The binder covered a patch of Rpo4, an RNA polymerase subunit from Thermoprotei, made up of two helical stretches and their neighbouring loops. The surface was rich in acidic and basic side chains, with a few hydrophobic ones among them.

Target sequence: MSYEILEFHDVPAPIAKKLLEEFVSQISQRERIPDIIQSMLEYTKTISKCDSEKAEQLYTELKKMNLKEITIAMIINIRPKIVDELRTLLIFEDRIPDEEVLKEIIDLLDKYCPLET

The starting binder was a nanobody of 125 residues: QVQLVESGGGSVQAGGSLRLSCAASGNIDSIARMGWFRQGPGKEREGVASIYIIVGRAYYTDSVKGRFTISQDNAKNTIYLQMNSLKPEDTAMYFCAGQRWASFYFSGPEDADYWGRGTQVTVSS

Predicted starting complex, target first:
């Protein structure tokens, strides 16, 4: 079995939720939603900690910081609260950003994905 | 294309205050950071203060901490540098600078994508 696996693991849950909702909206007029798609939608709703539109804006800003897409997905999904938690998510980065940079990332999280419900 | 226009330079006695302004125009949505550099006589251009526009986090070189404050008015696409307790060693040409990317290294002149013409600040004893 051979396949291209690099495209799916880089999508944060709130963004995946939006994409799944758009896909479901397009097909639900004519067809039953496949069970696997329904399960993915329920999973992304359960783990999402951030509004989908705000998560897209956050993704754009983190991408400008030259972070790898897998790192961005982990940051948005886990939503670290402090610099020490954020550091644990940088294992795939070639170079660890300075602490001031990590504080900027926490500030971005506070702006786009606030902790209050 | 971005244009940066400084104002507010001048002469002041030591201990005095000045406020610099830098208005940005053009393709300003591309600007992630703005800040101030200065160049004293016979010295290299050095970073003074900068601000990450989207979150408003400010940075200062050690020699100006507690004396200078950078701020922004996003409605006017303008940053300010409030310079208090000025010293003769603050005498320099002050340049507004902008950076397109949300890079973390806005400390040297090579990090800037856009420059203003500069405004002179002279602090006399």
């Amino acid at each position: 079995m051979s396949y291209e696996i690099l495209e799916f693991h880089d999508v944060p849950a709130p963004i995946a939720k939006k994409l799944l909702e758009e896909f479901v909206s397009q097909i639900s007029q004519r067809e039953r939603i496949p069970d696997i798609i329904q399960s993915m939608l329920e999973y992304t709703k359960t783990i999402s900690k951030c509004d989908s539109e705000k998560a897209e804006q956050l993704y754009t800003e983190l991408k400008k910081m030259n972070l790898k897409e897998i790192t961005i997905a982990m940051i948005i999904n886990i939503r670290p609260k402090i610099v020490d938690e954020l550091r644990t998510l940088l294992i795939f980065e070639d170079r660890i950003p300075d602490e001031e940079v990590l504080k900027e990332i926490i500030d971005l999280l506070d702006k786009y994905c606030p902790l209050e419900t | 294309q971005v244009q940066l226009v400084e104002s507010g330079g001048g002469s002041v006695q030591a201990g005095g205050s000045l406020r610099l302004s830098c208005a940005a125009s053009g393709n300003i949505d591309s600007i992630a950071r703005m800040g101030w550099f200065r160049q004293g006589p016979g010295k290299e251009r050095e970073g003074v203060a900068s601000i990450y526009i989207i979150v408003g986090r400010a940075y200062y070189t050690d020699s100006v901490k507690g004396r200078f404050t950078i701020s922004q008015d996003n409605a006017k696409n303008t940053i300010y540098l409030q310079m208090n307790s000025l010293k003769p060693e603050d005498t320099a040409m002050y340049f507004c600078a902008g950076q397109r990317w949300a890079s973390f290294y806005f400390s040297g002149p090579e990090d800037a994508d856009y420059w203003g013409r500069g405004t002179q600040v002279t602090v006399s004893s």

Residues are numbered sequentially along each chain, not by an antibody scheme. On the target, one helical stretch carried Glu61, Lys64 and Met65, followed by Asn66 in a loop. Another loop, Arg95 to Asp98, led into the helix bearing Glu100, Val101, Glu104, Asp107, Leu108, Lys111 and Tyr112.

Every structure and effect reported here came from computational prediction, not measurement. Each step made several replacements in the incumbent, the best design up to that point. The starting nanobody could not be placed on the target with confidence.

## Step 1: positions 55, 102 and 104

Val55→Glu in CDR2, with Ala102→Met and Phe104→Trp in CDR3, seemed to hurt predicted binding. Neither the variant nor its parent had a dependable placement, so no contacts could explain the decline. The starting design remained the incumbent.

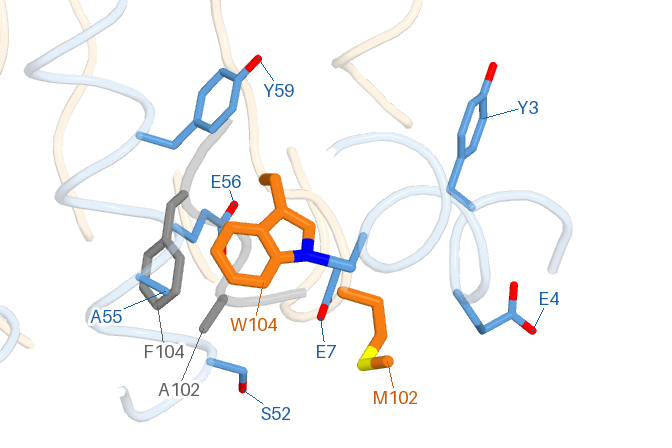
Phe104→Trp and Ala102→Met near target Tyr3, Glu4, Glu7 and Glu56, with the old binder laid onto the new pose, old side chains in gray, new ones in orange and target residues in blue. These views use one predicted model apiece and draw its polar contacts as dashes; a bond that most other predictions lack is treated as absent in the text.

## Step 2: positions 57 and 59

Relative to the incumbent, Arg57→Lys and Tyr59→Asp in CDR2 made the nanobody a poorer predicted binder. The pair kept one positive charge and exchanged an aromatic ring for an acid. With the placement still uncertain, the cause stayed unknown, and both were dropped.

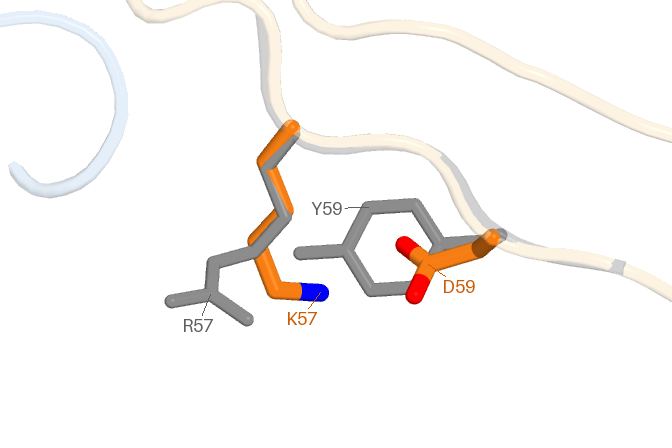
Arg57→Lys and Tyr59→Asp, with the old binder laid onto the new pose and no target residue near enough to draw.

## Step 3: positions 54, 103 and 105

Ile54→Val in CDR2, with Ser103→Phe and Tyr105→Arg in CDR3, was predicted to favor complex formation. A credible pose now emerged. Val54 lay against target Glu61 and Leu108, its backbone hydrogen bonding to Lys111. Phe103 rested on target Arg95 and Pro97 and formed a backbone-to-backbone hydrogen bond with Asp98, while Arg105 met Glu100.

An aromatic ring suits the flat surface of a proline, and arginine suits an acidic neighbour, although the gain could not be assigned to any one replacement. All three were carried forward.

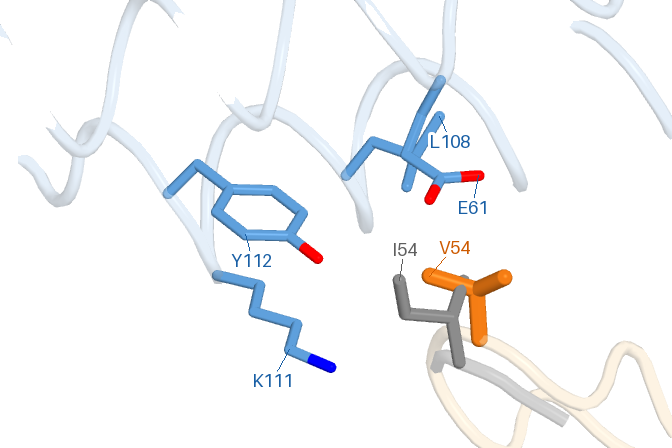
Ile54→Val beside target Glu61, Leu108, Lys111 and Tyr112.

## Step 4: positions 52, 55 and 101

Tyr52→Phe and Val55→Thr in CDR2, with Trp101→Lys in CDR3, appeared to help modelled binding. Tyr52 had touched target Glu104 and Leu108. Phe52 kept Glu104 and reached Met65 and Val101, the hydrophobic pair that binder Trp101 had covered, while Lys101 lay against target Asn66. Thr55 retained valine's contacts with Asp107 and Leu108 and added a hydrogen bond to Glu104, plausibly because it offers a hydroxyl on a similar shape.

Elsewhere, binder Arg33 switched its salt bridge from Glu104 to Glu100, and Asp29 and Ala32 engaged target Lys64. The Val54 bond to Lys111 and the Arg57 contact with Glu104 disappeared. This variant became the incumbent.

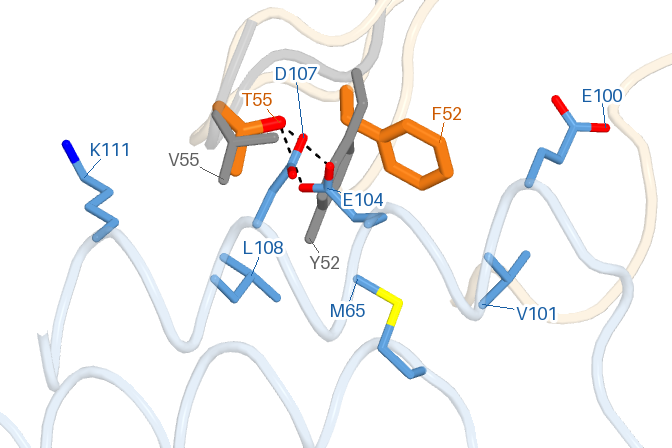
Val55→Thr and Tyr52→Phe among target Met65, Val101, Glu104, Asp107 and Leu108.

## Step 5: positions 32, 102 and 106

With Ala32→Pro in CDR1 and Ala102→Val and Phe106→Met in CDR3, the nanobody became a poorer predicted binder than the incumbent. Pro32 only grazed target Lys64, where alanine had sat closely. Val102 touched Met65 but lacked alanine's backbone hydrogen bond with Lys64, and Met106 lost a faint contact with Glu100. Binder contacts with Asn66 and Asp98 also fell away. The larger side chains at 32 and 102 may have hindered the approach to Lys64. None was kept.

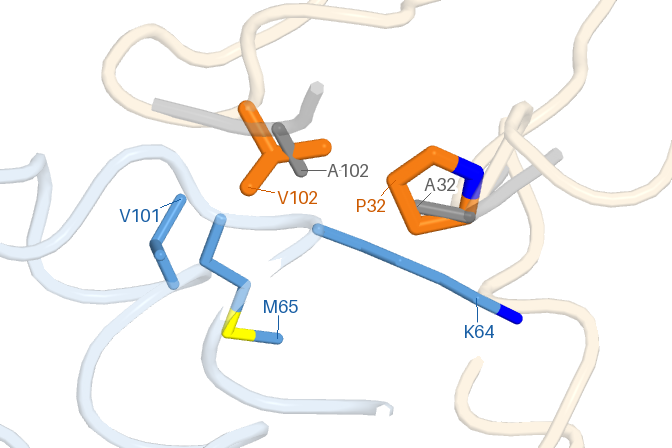
Ala102→Val and Ala32→Pro near target Lys64, Met65 and Val101.

## Step 6: positions 33 and 52

Arg33→Thr in CDR1 and Phe52→Tyr were predicted to disfavor complex formation strongly. Short, uncharged Thr33 could not maintain the salt bridge with target Glu100. Tyr52 kept Glu104 but left Met65 and Val101, perhaps because its hydroxyl fitted that hydrophobic spot poorly. Binder Tyr59 and Phe103 also lost their hydrogen bonds to the target backbone, and Phe103 left Ile96. Either replacement could have been responsible, and the incumbent stood.

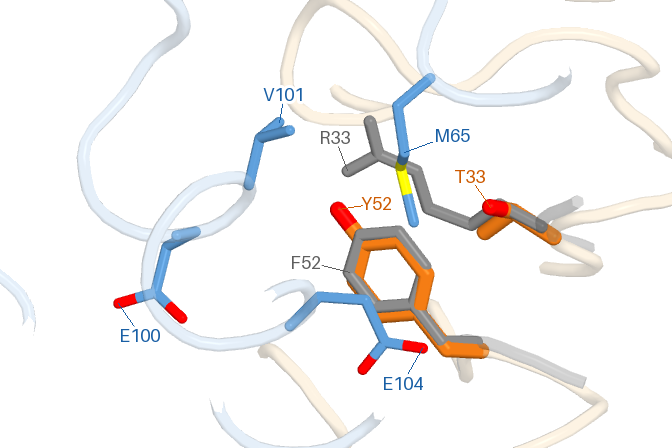
Phe52→Tyr and Arg33→Thr near target Met65, Glu100, Val101 and Glu104.

## Step 7: positions 52 and 59

Phe52→Met and Tyr59→His seemed to hurt predicted binding severely. Phe52 had covered target Met65, Val101 and Glu104, and Tyr59 had leaned on Glu100 and hydrogen bonded to its backbone. The variant could no longer be placed reliably. Flexible methionine and the shorter histidine may have been poor substitutes for these broad rings, and both were discarded.

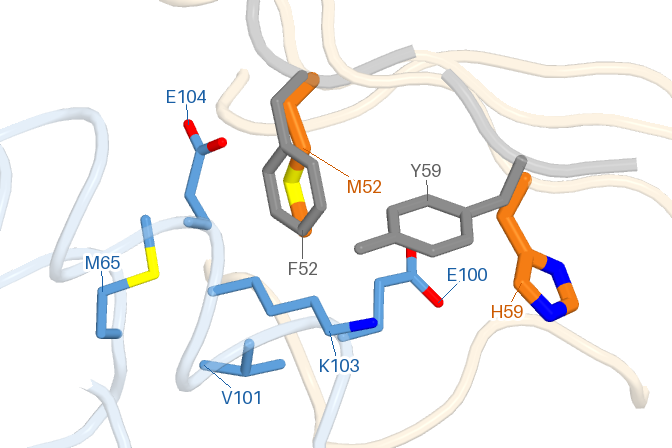
Phe52→Met and Tyr59→His near target Met65, Glu100, Val101, Lys103 and Glu104.

## Step 8: positions 31, 54 and 105

Ile31→Leu in CDR1, Val54→Gln and Arg105→Gly gave a predicted binder roughly equivalent to the incumbent. Leu31 gained a backbone hydrogen bond to target Lys64, which isoleucine had only brushed. Gln54 stayed against Glu61 and exchanged valine's packing with Leu108, Lys111 and Tyr112 for hydrogen bonds to the latter two. Gly105 lost arginine's packing with Asp98 and Glu100 but kept the backbone bond to Asp98. Gains and losses may have cancelled, and the incumbent was retained.

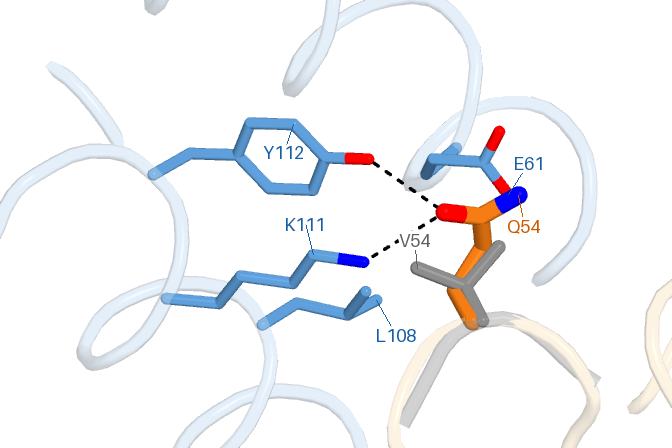
Val54→Gln beside target Glu61, Leu108, Lys111 and Tyr112.

## Step 9: positions 31 and 104

Ile31→Asn and Phe104→Gly favored complex formation in the prediction. Asn31, like isoleucine, only brushed target Lys64. Phe104 had rested on Arg95 and Asp98, whereas Gly104 just skimmed Asp98 and Val101. Binder Phe52 gained contact with Glu100, but Tyr59 lost its hydrogen bond and Arg105 left Asp98.

These contacts did not readily explain the improvement, though glycine may have let CDR3 settle more comfortably. Both replacements joined the incumbent.

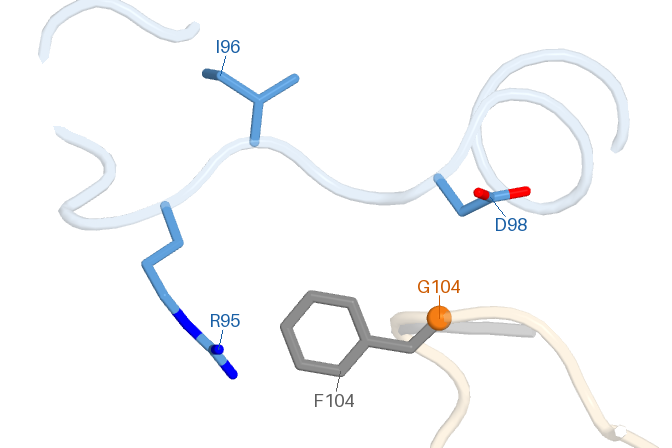
Phe104→Gly near target Arg95, Ile96 and Asp98.

## Step 10: positions 29 and 108

Asp29→Ser in CDR1 and Gly108→Asn in CDR3 seemed not to matter for predicted binding. Residue 29 bonded to target Lys64 through its backbone, which serine could supply as well as aspartate. Binder position 108 had no lasting target contact in either form. Neither replacement was adopted.

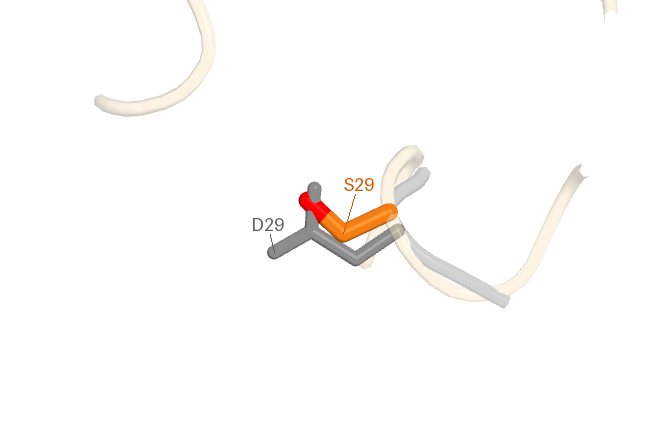
Asp29→Ser, with no target residue near enough to draw.

## Step 11: positions 29, 111 and 112

Asp29→Ser, with Asp111→Tyr and Ala112→Val in CDR3, left the nanobody about equal to the incumbent as a predicted binder. Ser29 again preserved the backbone bond to target Lys64. Binder Tyr111 reached Arg95 with a hydrogen bond that aspartate had not made, while binder position 112 stayed clear of the target. The added bond brought no evident benefit, and the incumbent was unchanged.

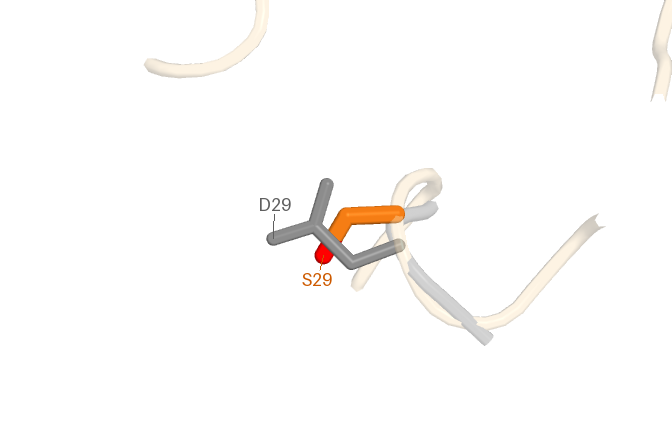
Asp29→Ser, shown without target residues because none lay close enough.

## Step 12: positions 52, 55 and 104

Phe52→Arg, Thr55→His and Gly104→Asn were predicted to disfavor complex formation heavily. No trustworthy pose remained. The variant put a charge where Phe52 had covered target Met65 and Val101, a bulky ring where Thr55 had bonded to Glu104, and a side chain where Gly104 had skimmed Asp98. Any of these could have disturbed the fit, and all were rejected.

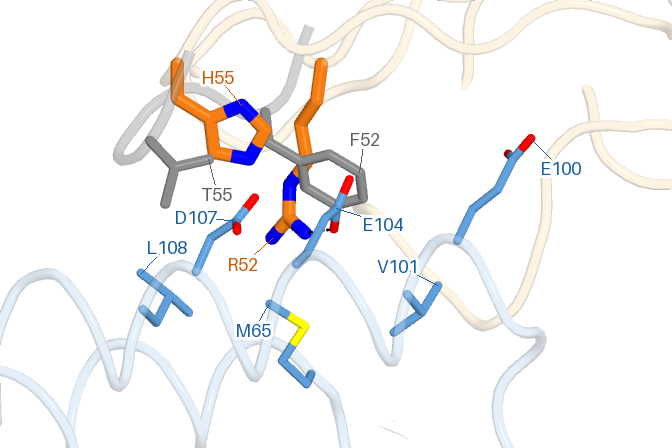
Phe52→Arg and Thr55→His near target Met65, Val101, Glu104, Asp107 and Leu108.

## Step 13: positions 54, 55 and 103

Val54→Ile, Thr55→Val and Phe103→Arg appeared to do great harm to modelled binding. Ile54 held only target Glu61, losing Leu108, Lys111 and Tyr112. Val55, with no hydroxyl to offer Glu104, held only Asp107. Arg103 gave up phenylalanine's grip on the loop from Arg95 to Asp98 and merely grazed Val101.

Binder Arg33 swung from Glu100 to Glu104, Tyr59 also bonded to Glu104, and Phe52 shifted from Glu100 and Val101 to Leu108. This suggested that the binder had slid along the helix. The incumbent stood.

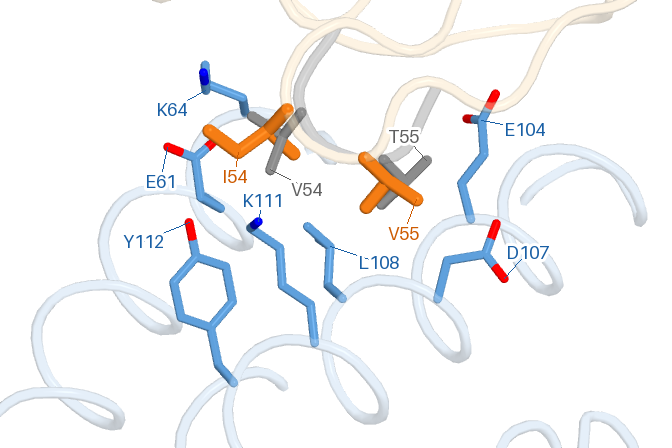
Val54→Ile and Thr55→Val near target Glu61, Glu104, Asp107, Leu108, Lys111 and Tyr112.

## Step 14: positions 29 and 111

Asp29→Ser and Asp111→Tyr, this time with Ala112 intact, produced a predicted binder comparable to the incumbent. The backbone bond to target Lys64 persisted. Binder Tyr111 made no stable contact, so its earlier bond to Arg95 looked incidental. The pair was not carried forward.

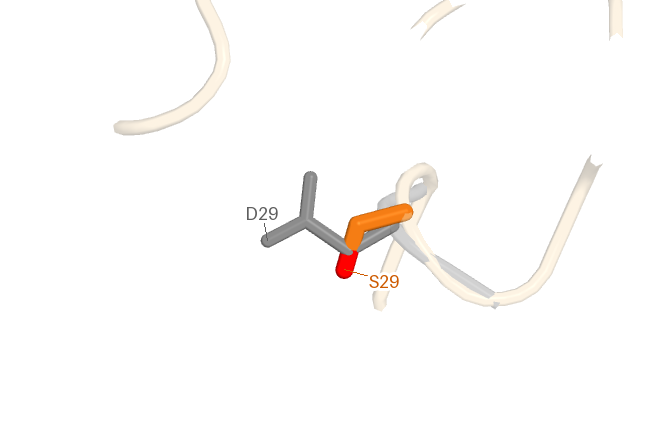
Asp29→Ser, with no target residue within drawing distance.

## Step 15: positions 52, 54 and 106

Phe52→His, Val54→Arg and Phe106→Ile strongly disfavored the modelled complex. The placement became unreliable. Histidine was smaller and more polar than the ring that had covered target Met65 and Val101, and Arg54 introduced a long cation at a site beside target Lys111. Either seemed a likelier cause than the loss of Phe106, which had only brushed Glu100. None was kept.

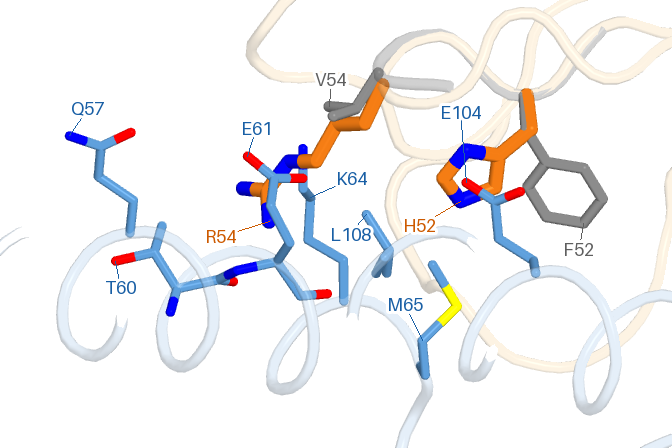
Val54→Arg and Phe52→His near target Glu61, Lys64, Met65, Glu104 and Leu108, with the variant laid onto the earlier design's pose.

## Step 16: positions 55, 59 and 103

Thr55→Gln, Tyr59→Asp and Phe103→Tyr seemed to hurt predicted binding badly. Gln55 lost threonine's hydrogen bond to target Glu104 and stretched to Lys111 and the backbone of Asp107. Asp59 stayed against Glu100, as tyrosine had, but now brought like charges together. Tyr103 abandoned the loop from Arg95 to Asp98 for Asn66, perhaps because its hydroxyl was hard to accommodate. Binder Phe52 also lost Glu100, and Val54 lost Lys111. The incumbent was retained.

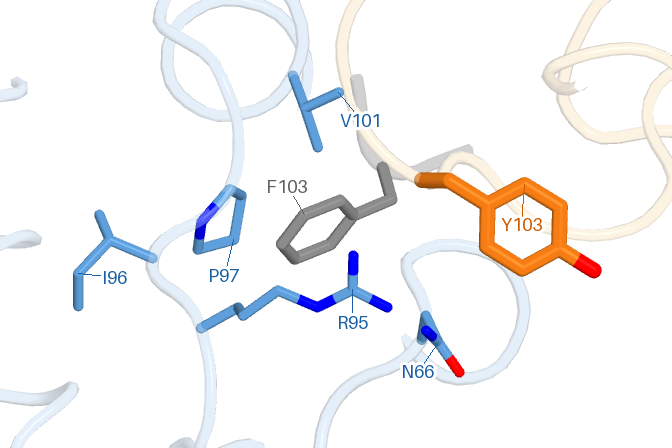
Phe103→Tyr near target Asn66, Arg95, Ile96, Pro97 and Val101.

## The resulting design

The best design came from step 9 and carried Ile31→Asn, Tyr52→Phe, Ile54→Val, Val55→Thr, Trp101→Lys, Ser103→Phe, Phe104→Gly and Tyr105→Arg. It was predicted to bind far better than the starting nanobody, with moderate confidence in its interface.

Final sequence: QVQLVESGGGSVQAGGSLRLSCAASGNIDSNARMGWFRQGPGKEREGVASIFIVTGRAYYTDSVKGRFTISQDNAKNTIYLQMNSLKPEDTAMYFCAGQRKAFGRFSGPEDADYWGRGTQVTVSS

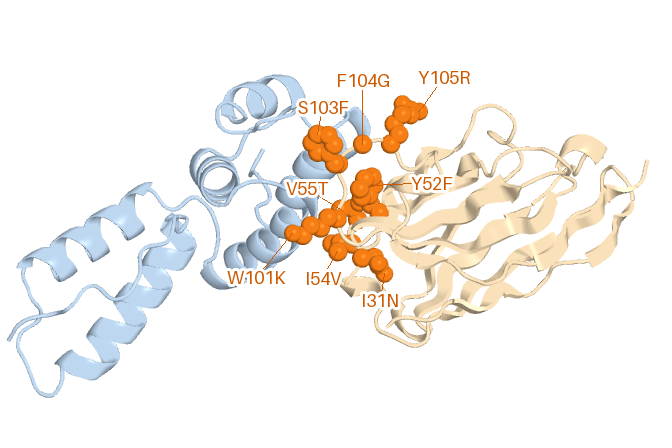
The whole final complex, with the target in pale blue, the binder in pale orange and side chains that differ from the start as orange spheres.

## What the target wanted

The predictions favored two phenylalanines on the binder: Phe52 over target Met65 and Val101, and Phe103 along Arg95, Ile96 and Pro97, with its backbone bonded to Asp98. They also favored compact residues in CDR2, with Val54 among Glu61, Leu108, Lys111 and Tyr112, and Thr55 offering a hydroxyl to Glu104.

Positive charge suited the acidic helix. Binder Arg33 and Arg105 formed salt bridges with Glu100, against which Tyr59 also lay, and Arg57 paired with Asp107, although Arg105 was dispensable in one combination. Target Lys64 was held by the backbones of Asp29 and the small Ala102, with Lys101 alongside. Binder positions 29, 108, 111 and 112 tolerated the replacements tried.

The predictions argued against exchanging either phenylalanine, even for tyrosine, and against shortening Arg33, enlarging residues 55 or 102, or putting arginine at 54 or an acid at 59. Because replacements always came in groups, these preferences remained inferences about individual positions.